# Side-chain substitutions in a minibinder for a pentapeptide repeat protein

The target is a pentapeptide repeat-containing protein from a Euryarchaeota archaeon.

Target sequence: MDADLKYADIRFTDLTGADLRYADLTYAYLNYADLTNADFQDADLANAVLNYADLTNADFQDADLEDATLVEADLKFAKFSGATVTDANFDDTYWHETMWTDGVRYDTNQA

Starting binder sequence: SAEEAFRLYLEEGVEALSRATRDAIRNPAPFRRAIERAAADARENGEDGLSEEQFLALYRRFVKKSLRR

Predicted starting complex, target first:
């Protein structure tokens, strides 16, 4: 919690269930990481790259994802209620029961 | 094993992965696509393709997904 991971290269890392609340992950590279069940509440992910990550059941409540890229990330059961997603790239993400920024669960990409 | 799958990948290419992972990965097509994309990304960043460590990380991730069903 409160980790400083700005510009960190944590691609391909197994971070299943990681507690990343309040972390500074701005400009971090999380490509291909296993982030299943990770807790990103209130984290700063502005400009982070999460392409191809497994974000199943990850919690992004109130996280800042401005300009982040999540191309082809797996978002099944992920939660984005209250998150900032301005200019973020959610292209080709996988949705099932995904809680979007409005607090509603969808099976299709709402970004 | 993961290491054996990596050796076959290096020797025969991505096409061998379905055969090499049959016992461990229930749905091999998404795994093959992930490997192909990661190798391409590595080359775009000036690397010589996918490292063994990166391959093993993806292999283990997809094995875990197969156990979930």
């Amino acid at each position: 919690m409160d980790a400083d991971l700005k510009y960190a290269d944590i691609r391909f890392t197994d971070l299943t269930g990681a507690d990343l609340r309040y972390a500074d992950l701005t400009y971090a590279y999380l490509n291909y990481a296993d982030l299943t069940n990770a807790d990103f509440q209130d984290a700063d992910l502005a400009n982070a790259v999460l392409n191809y990550a497994d974000l199943t059941n990850a919690d992004f409540q109130d996280a800042d994802l401005e300009d982040a890229t999540l191309v082809e990330a797996d978002l099944k059961f992920a939660k984005f209620s209250g998150a900032t997603v301005t200019d973020a790239n959610f292209d080709d993400t996988y949705w099932h029961e995904t809680m979007w920024t409005d607090g509603v669960r969808y099976d299709t990409n709402q970004a | 094993s993961a290491e054996e799958a990596f050796r076959l990948y290096l020797e025969e290419g991505v096409e061998a992965l379905s055969r090499a992972t049959r016992d461990a990965i229930r749905n091999p097509a998404p795994f093959r696509r992930a490997i192909e994309r990661a190798a391409a990304d590595a080359r775009e960043n000036g690397e010589d393709g996918l490292s063994e460590e990166q391959f093993l990380a993806l292999y283990r991730r997809f094995v875990k997904k197969s156990l979930r069903r």

Every structure and outcome here is computed, so better and worse refer to predicted interfaces rather than measured affinities.

## 1. R61K

If R61K goes ahead, the reference, for now the starting design, is predicted to remain the better binder. This substitution in helix 4 keeps the positive charge but trades a guanidinium group for a smaller amine. Neither design settles into a reliable pose on the target, so there are no contacts to explain the difference.

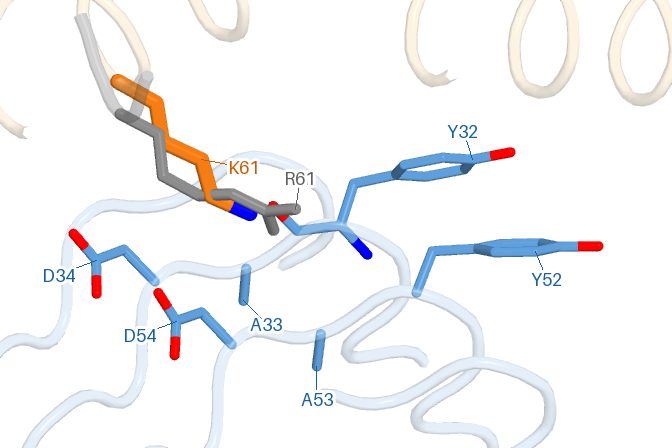
R61K near target Y32, D34, Y52 and D54, with the old side chain in gray, the new one in orange and target residues in blue. Each close-up shows one of several predicted models, with close polar atoms joined by dashes; the discussion ignores those that don't recur across predictions.

## 2. L50Y/K65Y

In the presence of L50Y/K65Y, predicted binding is diminished. The candidate puts tyrosines in place of a loop leucine and a helix 4 lysine, adding aromatic bulk and removing a charge. Its placement is as uncertain as that of the reference, and neither substitution can be singled out. Both are dropped.

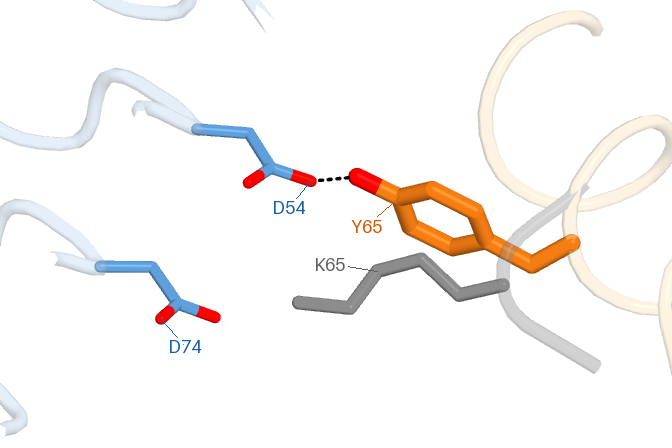
K65Y with target D54 and D74.

## 3. R61M

With R61M in place, the target is predicted to be engaged far better than by the reference. The model now gives a well-defined complex, in which binder M61 lies against target D34 and D54.

Two aspartates might seem to call for a positive partner, yet neither arginine nor lysine gives a dependable pose. One inference is that this position needs a flexible, uncharged side chain that fits against the surface without the cost of burying a charge. R61M is carried forward in the new reference.

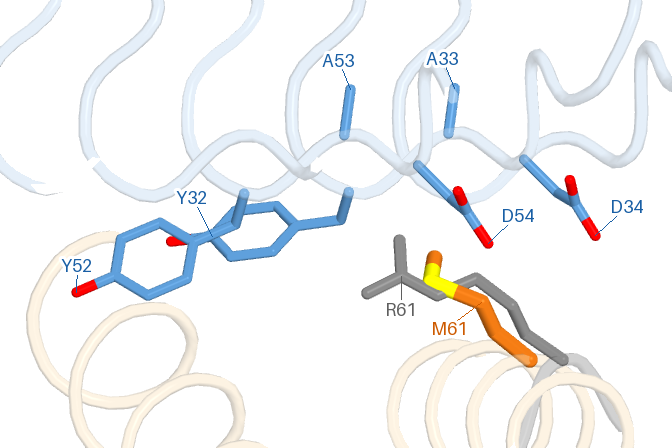
R61M with target Y32, D34, Y52 and D54.

## 4. A38F

If A38F goes ahead, the reference is expected to be the better binder by a wide margin. Binder A38, in helix 3, nestles against target F12 and Y32, and its backbone forms a hydrogen bond to that tyrosine. With phenylalanine here, the model can no longer place the binder reliably. An aromatic patch can welcome another ring, but this helix probably sits too close to leave room for one. Alanine stays.

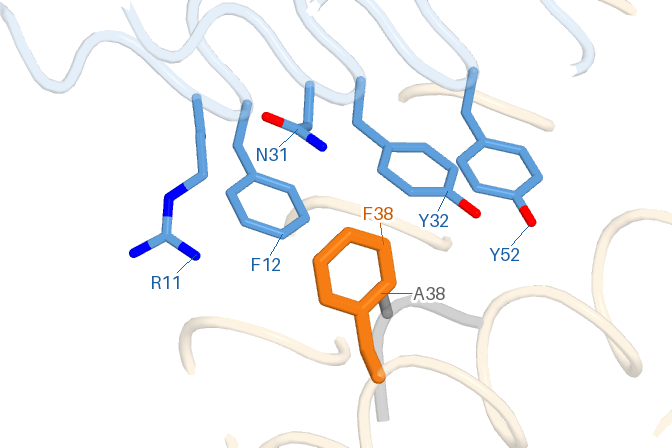
A38F with target R11, F12, Y32 and Y52.

## 5. Q54H

In the presence of Q54H, binding appears enhanced in the model. Binder position 54, in helix 4, rests on target F12 both before and after the substitution. With the partner unchanged, the explanation may lie in the quality of the fit: histidine offers the phenyl ring a flat aromatic face and is less flexible than glutamine. Q54H joins R61M in the reference.

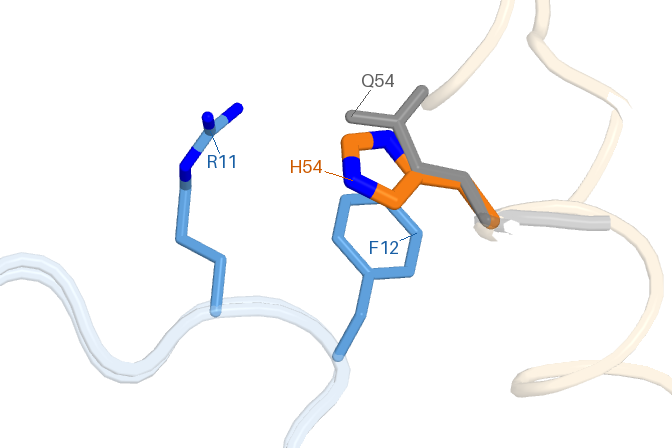
Q54H with target R11 and F12.

## 6. P30R

With P30R in place, the target is predicted to be engaged much worse than by the reference. Binder P30, in helix 3, touches target Y94. Arginine keeps that contact and adds hydrogen bonds to the backbone of target Y52, A53 and E72.

The losses show up on helix 4, where binder K64 gives up its salt bridges to target D14 and D34, and binder K65 stops packing against target D54. Accommodating the arginine may shift the whole binder, which is why a substitution has to be judged across the entire interface. Proline is kept.

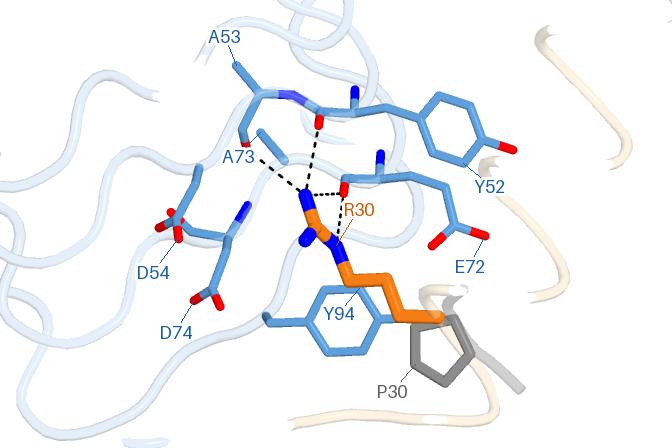
P30R with target Y52, A53, E72, D74 and Y94.

## 7. R69V

If R69V goes ahead, the reference is predicted to be roughly matched as a binder. Position 69 is the binder's last residue, and neither arginine nor valine holds a steady contact with the target. Losing this charge seems to matter little, as one might expect of a loose chain end. The reference is unchanged.

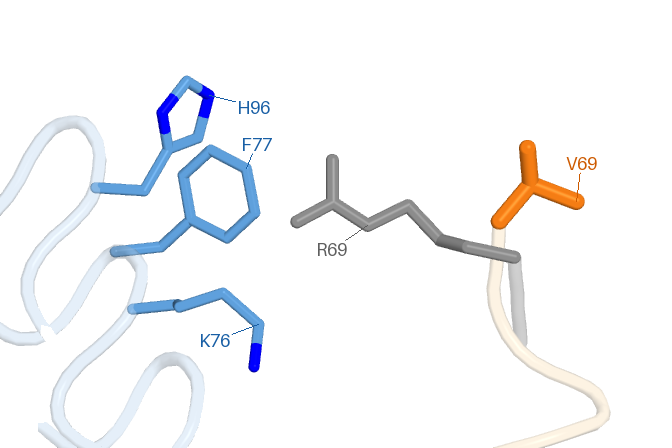
R69V with target K76, F77 and H96.

## 8. L58F

In the presence of L58F, predicted binding is sharply diminished. From helix 4, binder L58 packs against target F12 and Y32, the same rings that binder A38 meets. Phenylalanine leaves the complex without a trustworthy pose. Both side chains are hydrophobic, so the likely problem is shape, with a broad, rigid ring unable to fit where the branched leucine does. Leucine stays.

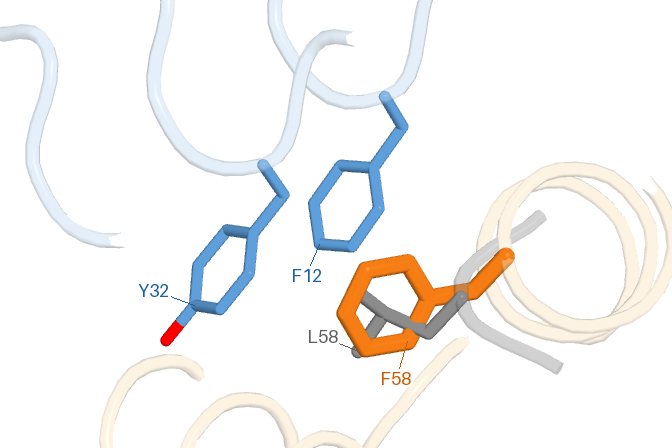
L58F with target F12 and Y32.

## 9. Y59L

With Y59L in place, the target is predicted to be engaged about as well as by the reference. Although it directly follows binder L58, position 59 has no lasting target contact as either residue. A helix turns about 100 degrees per residue, so sequence neighbors can face quite different surroundings. The substitution is not carried forward.

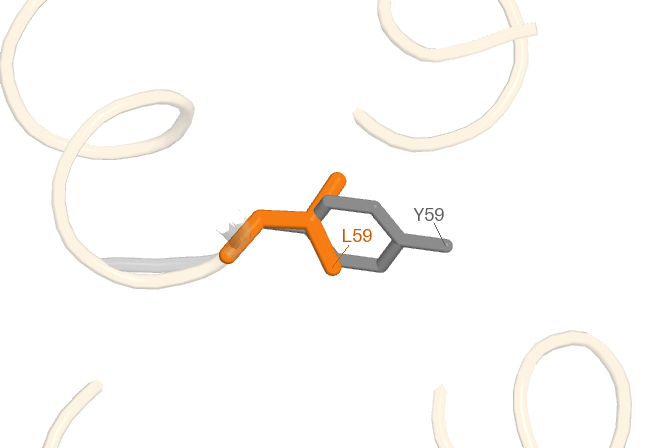
Y59L, with no target residue close enough to be drawn.

## 10. A38E

If A38E goes ahead, the reference is predicted to be much the better binder. The alanine's contacts with target F12 and Y32 give way to an uncertain pose, just as they do with A38F. Glutamate would bring a charge against the rings, but the two very different replacements share one feature: both are larger than alanine. Lack of space is the simplest inference, and A38 is retained.

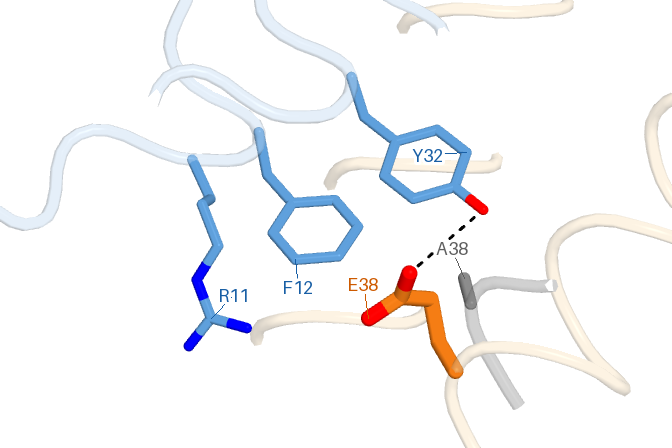
A38E with target R11, F12 and Y32.

## 11. R33F/K65A

In the presence of R33F/K65A, binding appears greatly diminished in the model. In the reference, binder R33 on helix 3 packs against target E72, forms a salt bridge with it and hydrogen-bonds to target Y94. Binder K65 lies against target D54 and pairs with both D54 and D74, though it also comes near the like charge of target K76.

Neither replacement can form these polar interactions, and the candidate has no reliable pose. Removing charge pairs from both helices is a plausible cause, but the share due to each substitution is unknown. Both are rejected.

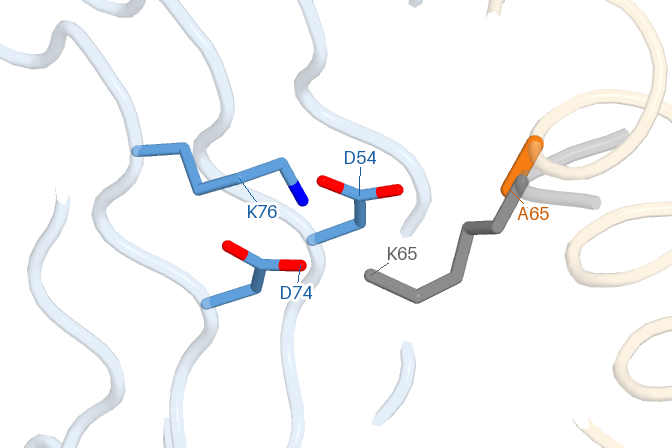
K65A with target D54, D74 and K76.

## 12. K65R/R69K

With K65R/R69K in place, the target is predicted to be engaged worse than by the reference. Binder R65 packs against target D54 and D74 and avoids the close approach to target K76, but of the lysine's salt bridges it keeps only the one to D74. Binder R68 also gains a salt bridge to D74, while position 69 still makes no steady contact.

Lysine may be better shaped to serve both aspartates, although the paired change leaves this unproven. Preserving charge does not guarantee the same partners. The reference stands.

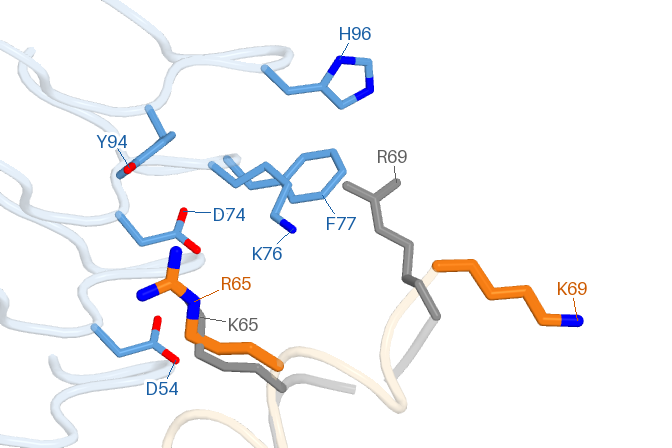
K65R/R69K with target D54, D74, K76 and Y94.

## 13. R26S

If R26S goes ahead, the candidate is expected to match the reference, more or less. Binder position 26 lies in a loop and has no persistent target contact as arginine or serine. That fits its indifference to a large change in size and charge. The reference keeps R26.

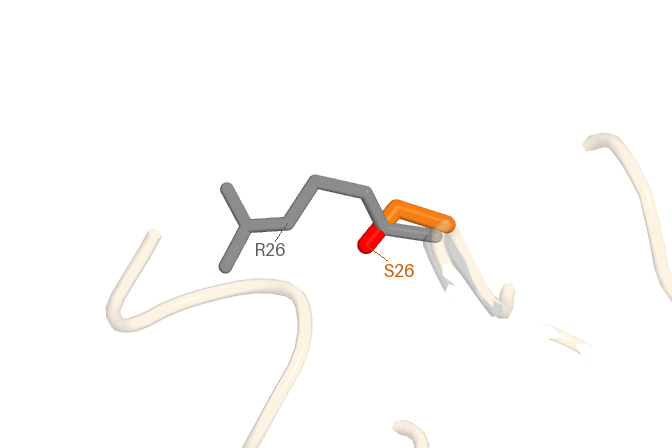
R26S, with no target residue near enough to be shown.

## 14. A34I/L50V

In the presence of A34I/L50V, predicted binding is diminished. Binder A34, in helix 3, touches target Y52, and isoleucine reaches target Y32 as well. In the binder's loop, however, shortening L50 to valine loses the contact with target F12.

The neighbors rearrange too. Binder R37 gains a backbone hydrogen bond to target Y32 and a salt bridge to target E72, while binder R33 loses its hold on target E72 and Y94. Either a nudge to helix 3 or thinner coverage of F12 could account for the result. Neither substitution is kept.

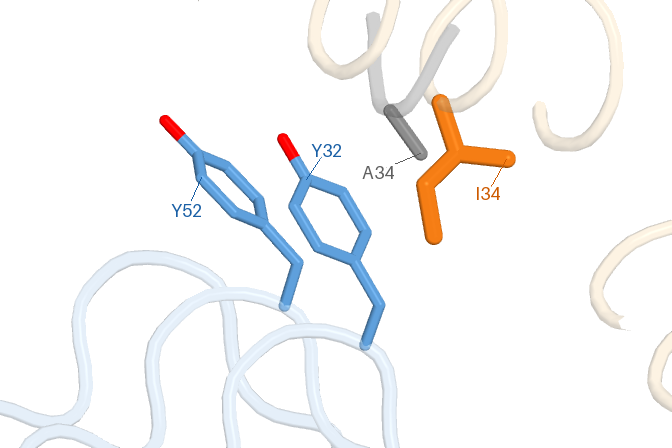
A34I with target Y32 and Y52.

## 15. R22A/R69Q

With R22A/R69Q in place, the target is predicted to be engaged better than by the reference. Binder position 22, in a loop, has no steady target contact before or after. At the binder's end, Q69 just grazes target K76, where arginine had no regular partner.

These contacts do little to explain the gain. Less repulsion from K76 is conceivable, but R69V also removes that charge without a clear benefit. The pair is carried forward, with the credit undivided.

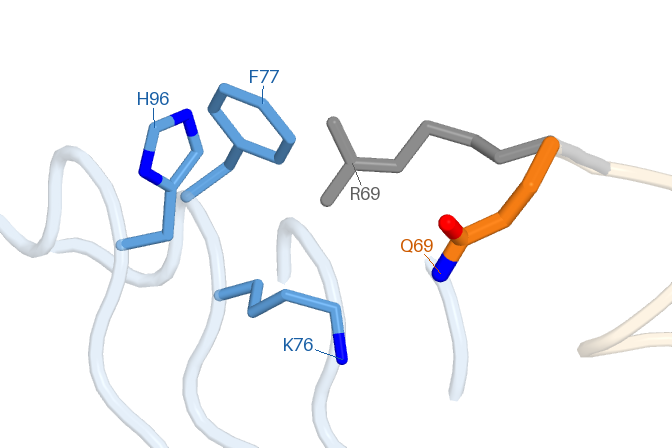
R69Q with target K76, F77 and H96.

## 16. P30R/A34T

If P30R/A34T goes ahead, the reference is predicted to remain the better binder. Binder P30 only brushes target Y94 in this reference, whereas R30 packs against target Y94 and D74 and forms a salt bridge with the latter. Binder T34 contacts target Y32 as well as Y52, and binder R68 gains contact with target T36.

Against these additions, binder R33 no longer packs on target E72. That loss also occurs in the A34I candidate, suggesting that a branched residue at 34 disturbs its neighbor. But P30R is unfavorable alone in an earlier reference, so threonine cannot simply take the blame. Both are dropped.

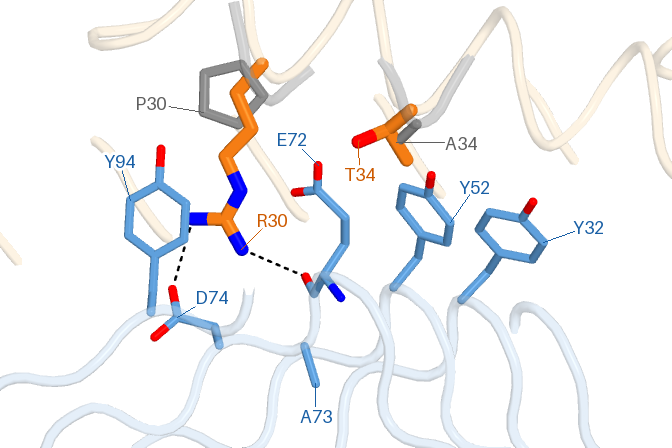
P30R/A34T with target Y32, Y52, E72, D74 and Y94.

## What the target wants from a binder

The best design is candidate 15, which carries R22A/Q54H/R61M/R69Q. It has a confidently modelled interface and is predicted to bind far better than the starting design.

Final binder sequence: SAEEAFRLYLEEGVEALSRATADAIRNPAPFRRAIERAAADARENGEDGLSEEHFLALYRMFVKKSLRQ

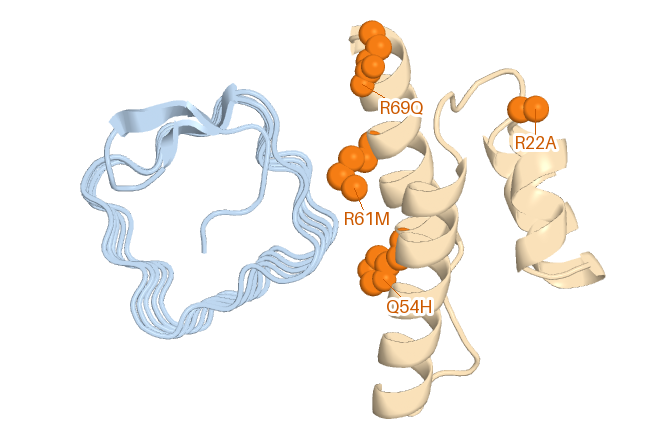
The whole final complex, with the target in pale blue, the binder in pale orange and side chains that differ from the start as orange spheres.

The predictions favor a close fit of binder helices 3 and 4 over the target's aromatic loop residues. Target F12 is covered by binder A38, L50, H54, A57 and L58. Target Y32 meets binder A38 and L58 and hydrogen-bonds with binder D41, while target Y52 supports binder A34 and R37. The preferred side chains are alanine at 38, leucine at 58 and histidine over glutamine at 54. Alanine at 34 and leucine at 50 also look worth keeping, though they change only in paired substitutions.

Over the target's acidic residues, the predictions favor uncharged methionine at binder position 61, the source of the largest gain, with positive side chains around it. Binder K64 pairs with target D14 and D34, binder K65 with target D54 and D74, and binder R68 with target D54, while also hydrogen-bonding to target T56. On helix 3, binder R33 holds target E72 and Y94.

The models argue against extra bulk at binder positions 38 and 58, a positive charge at 61, arginine at 30, and removing R33 and K65 together. Binder positions 26 and 59 tolerate the substitutions tried, and A22 with Q69 is favored as a pair. Above all, the predictions favor preserving the packing and salt bridges of both helices over adding contacts at their expense.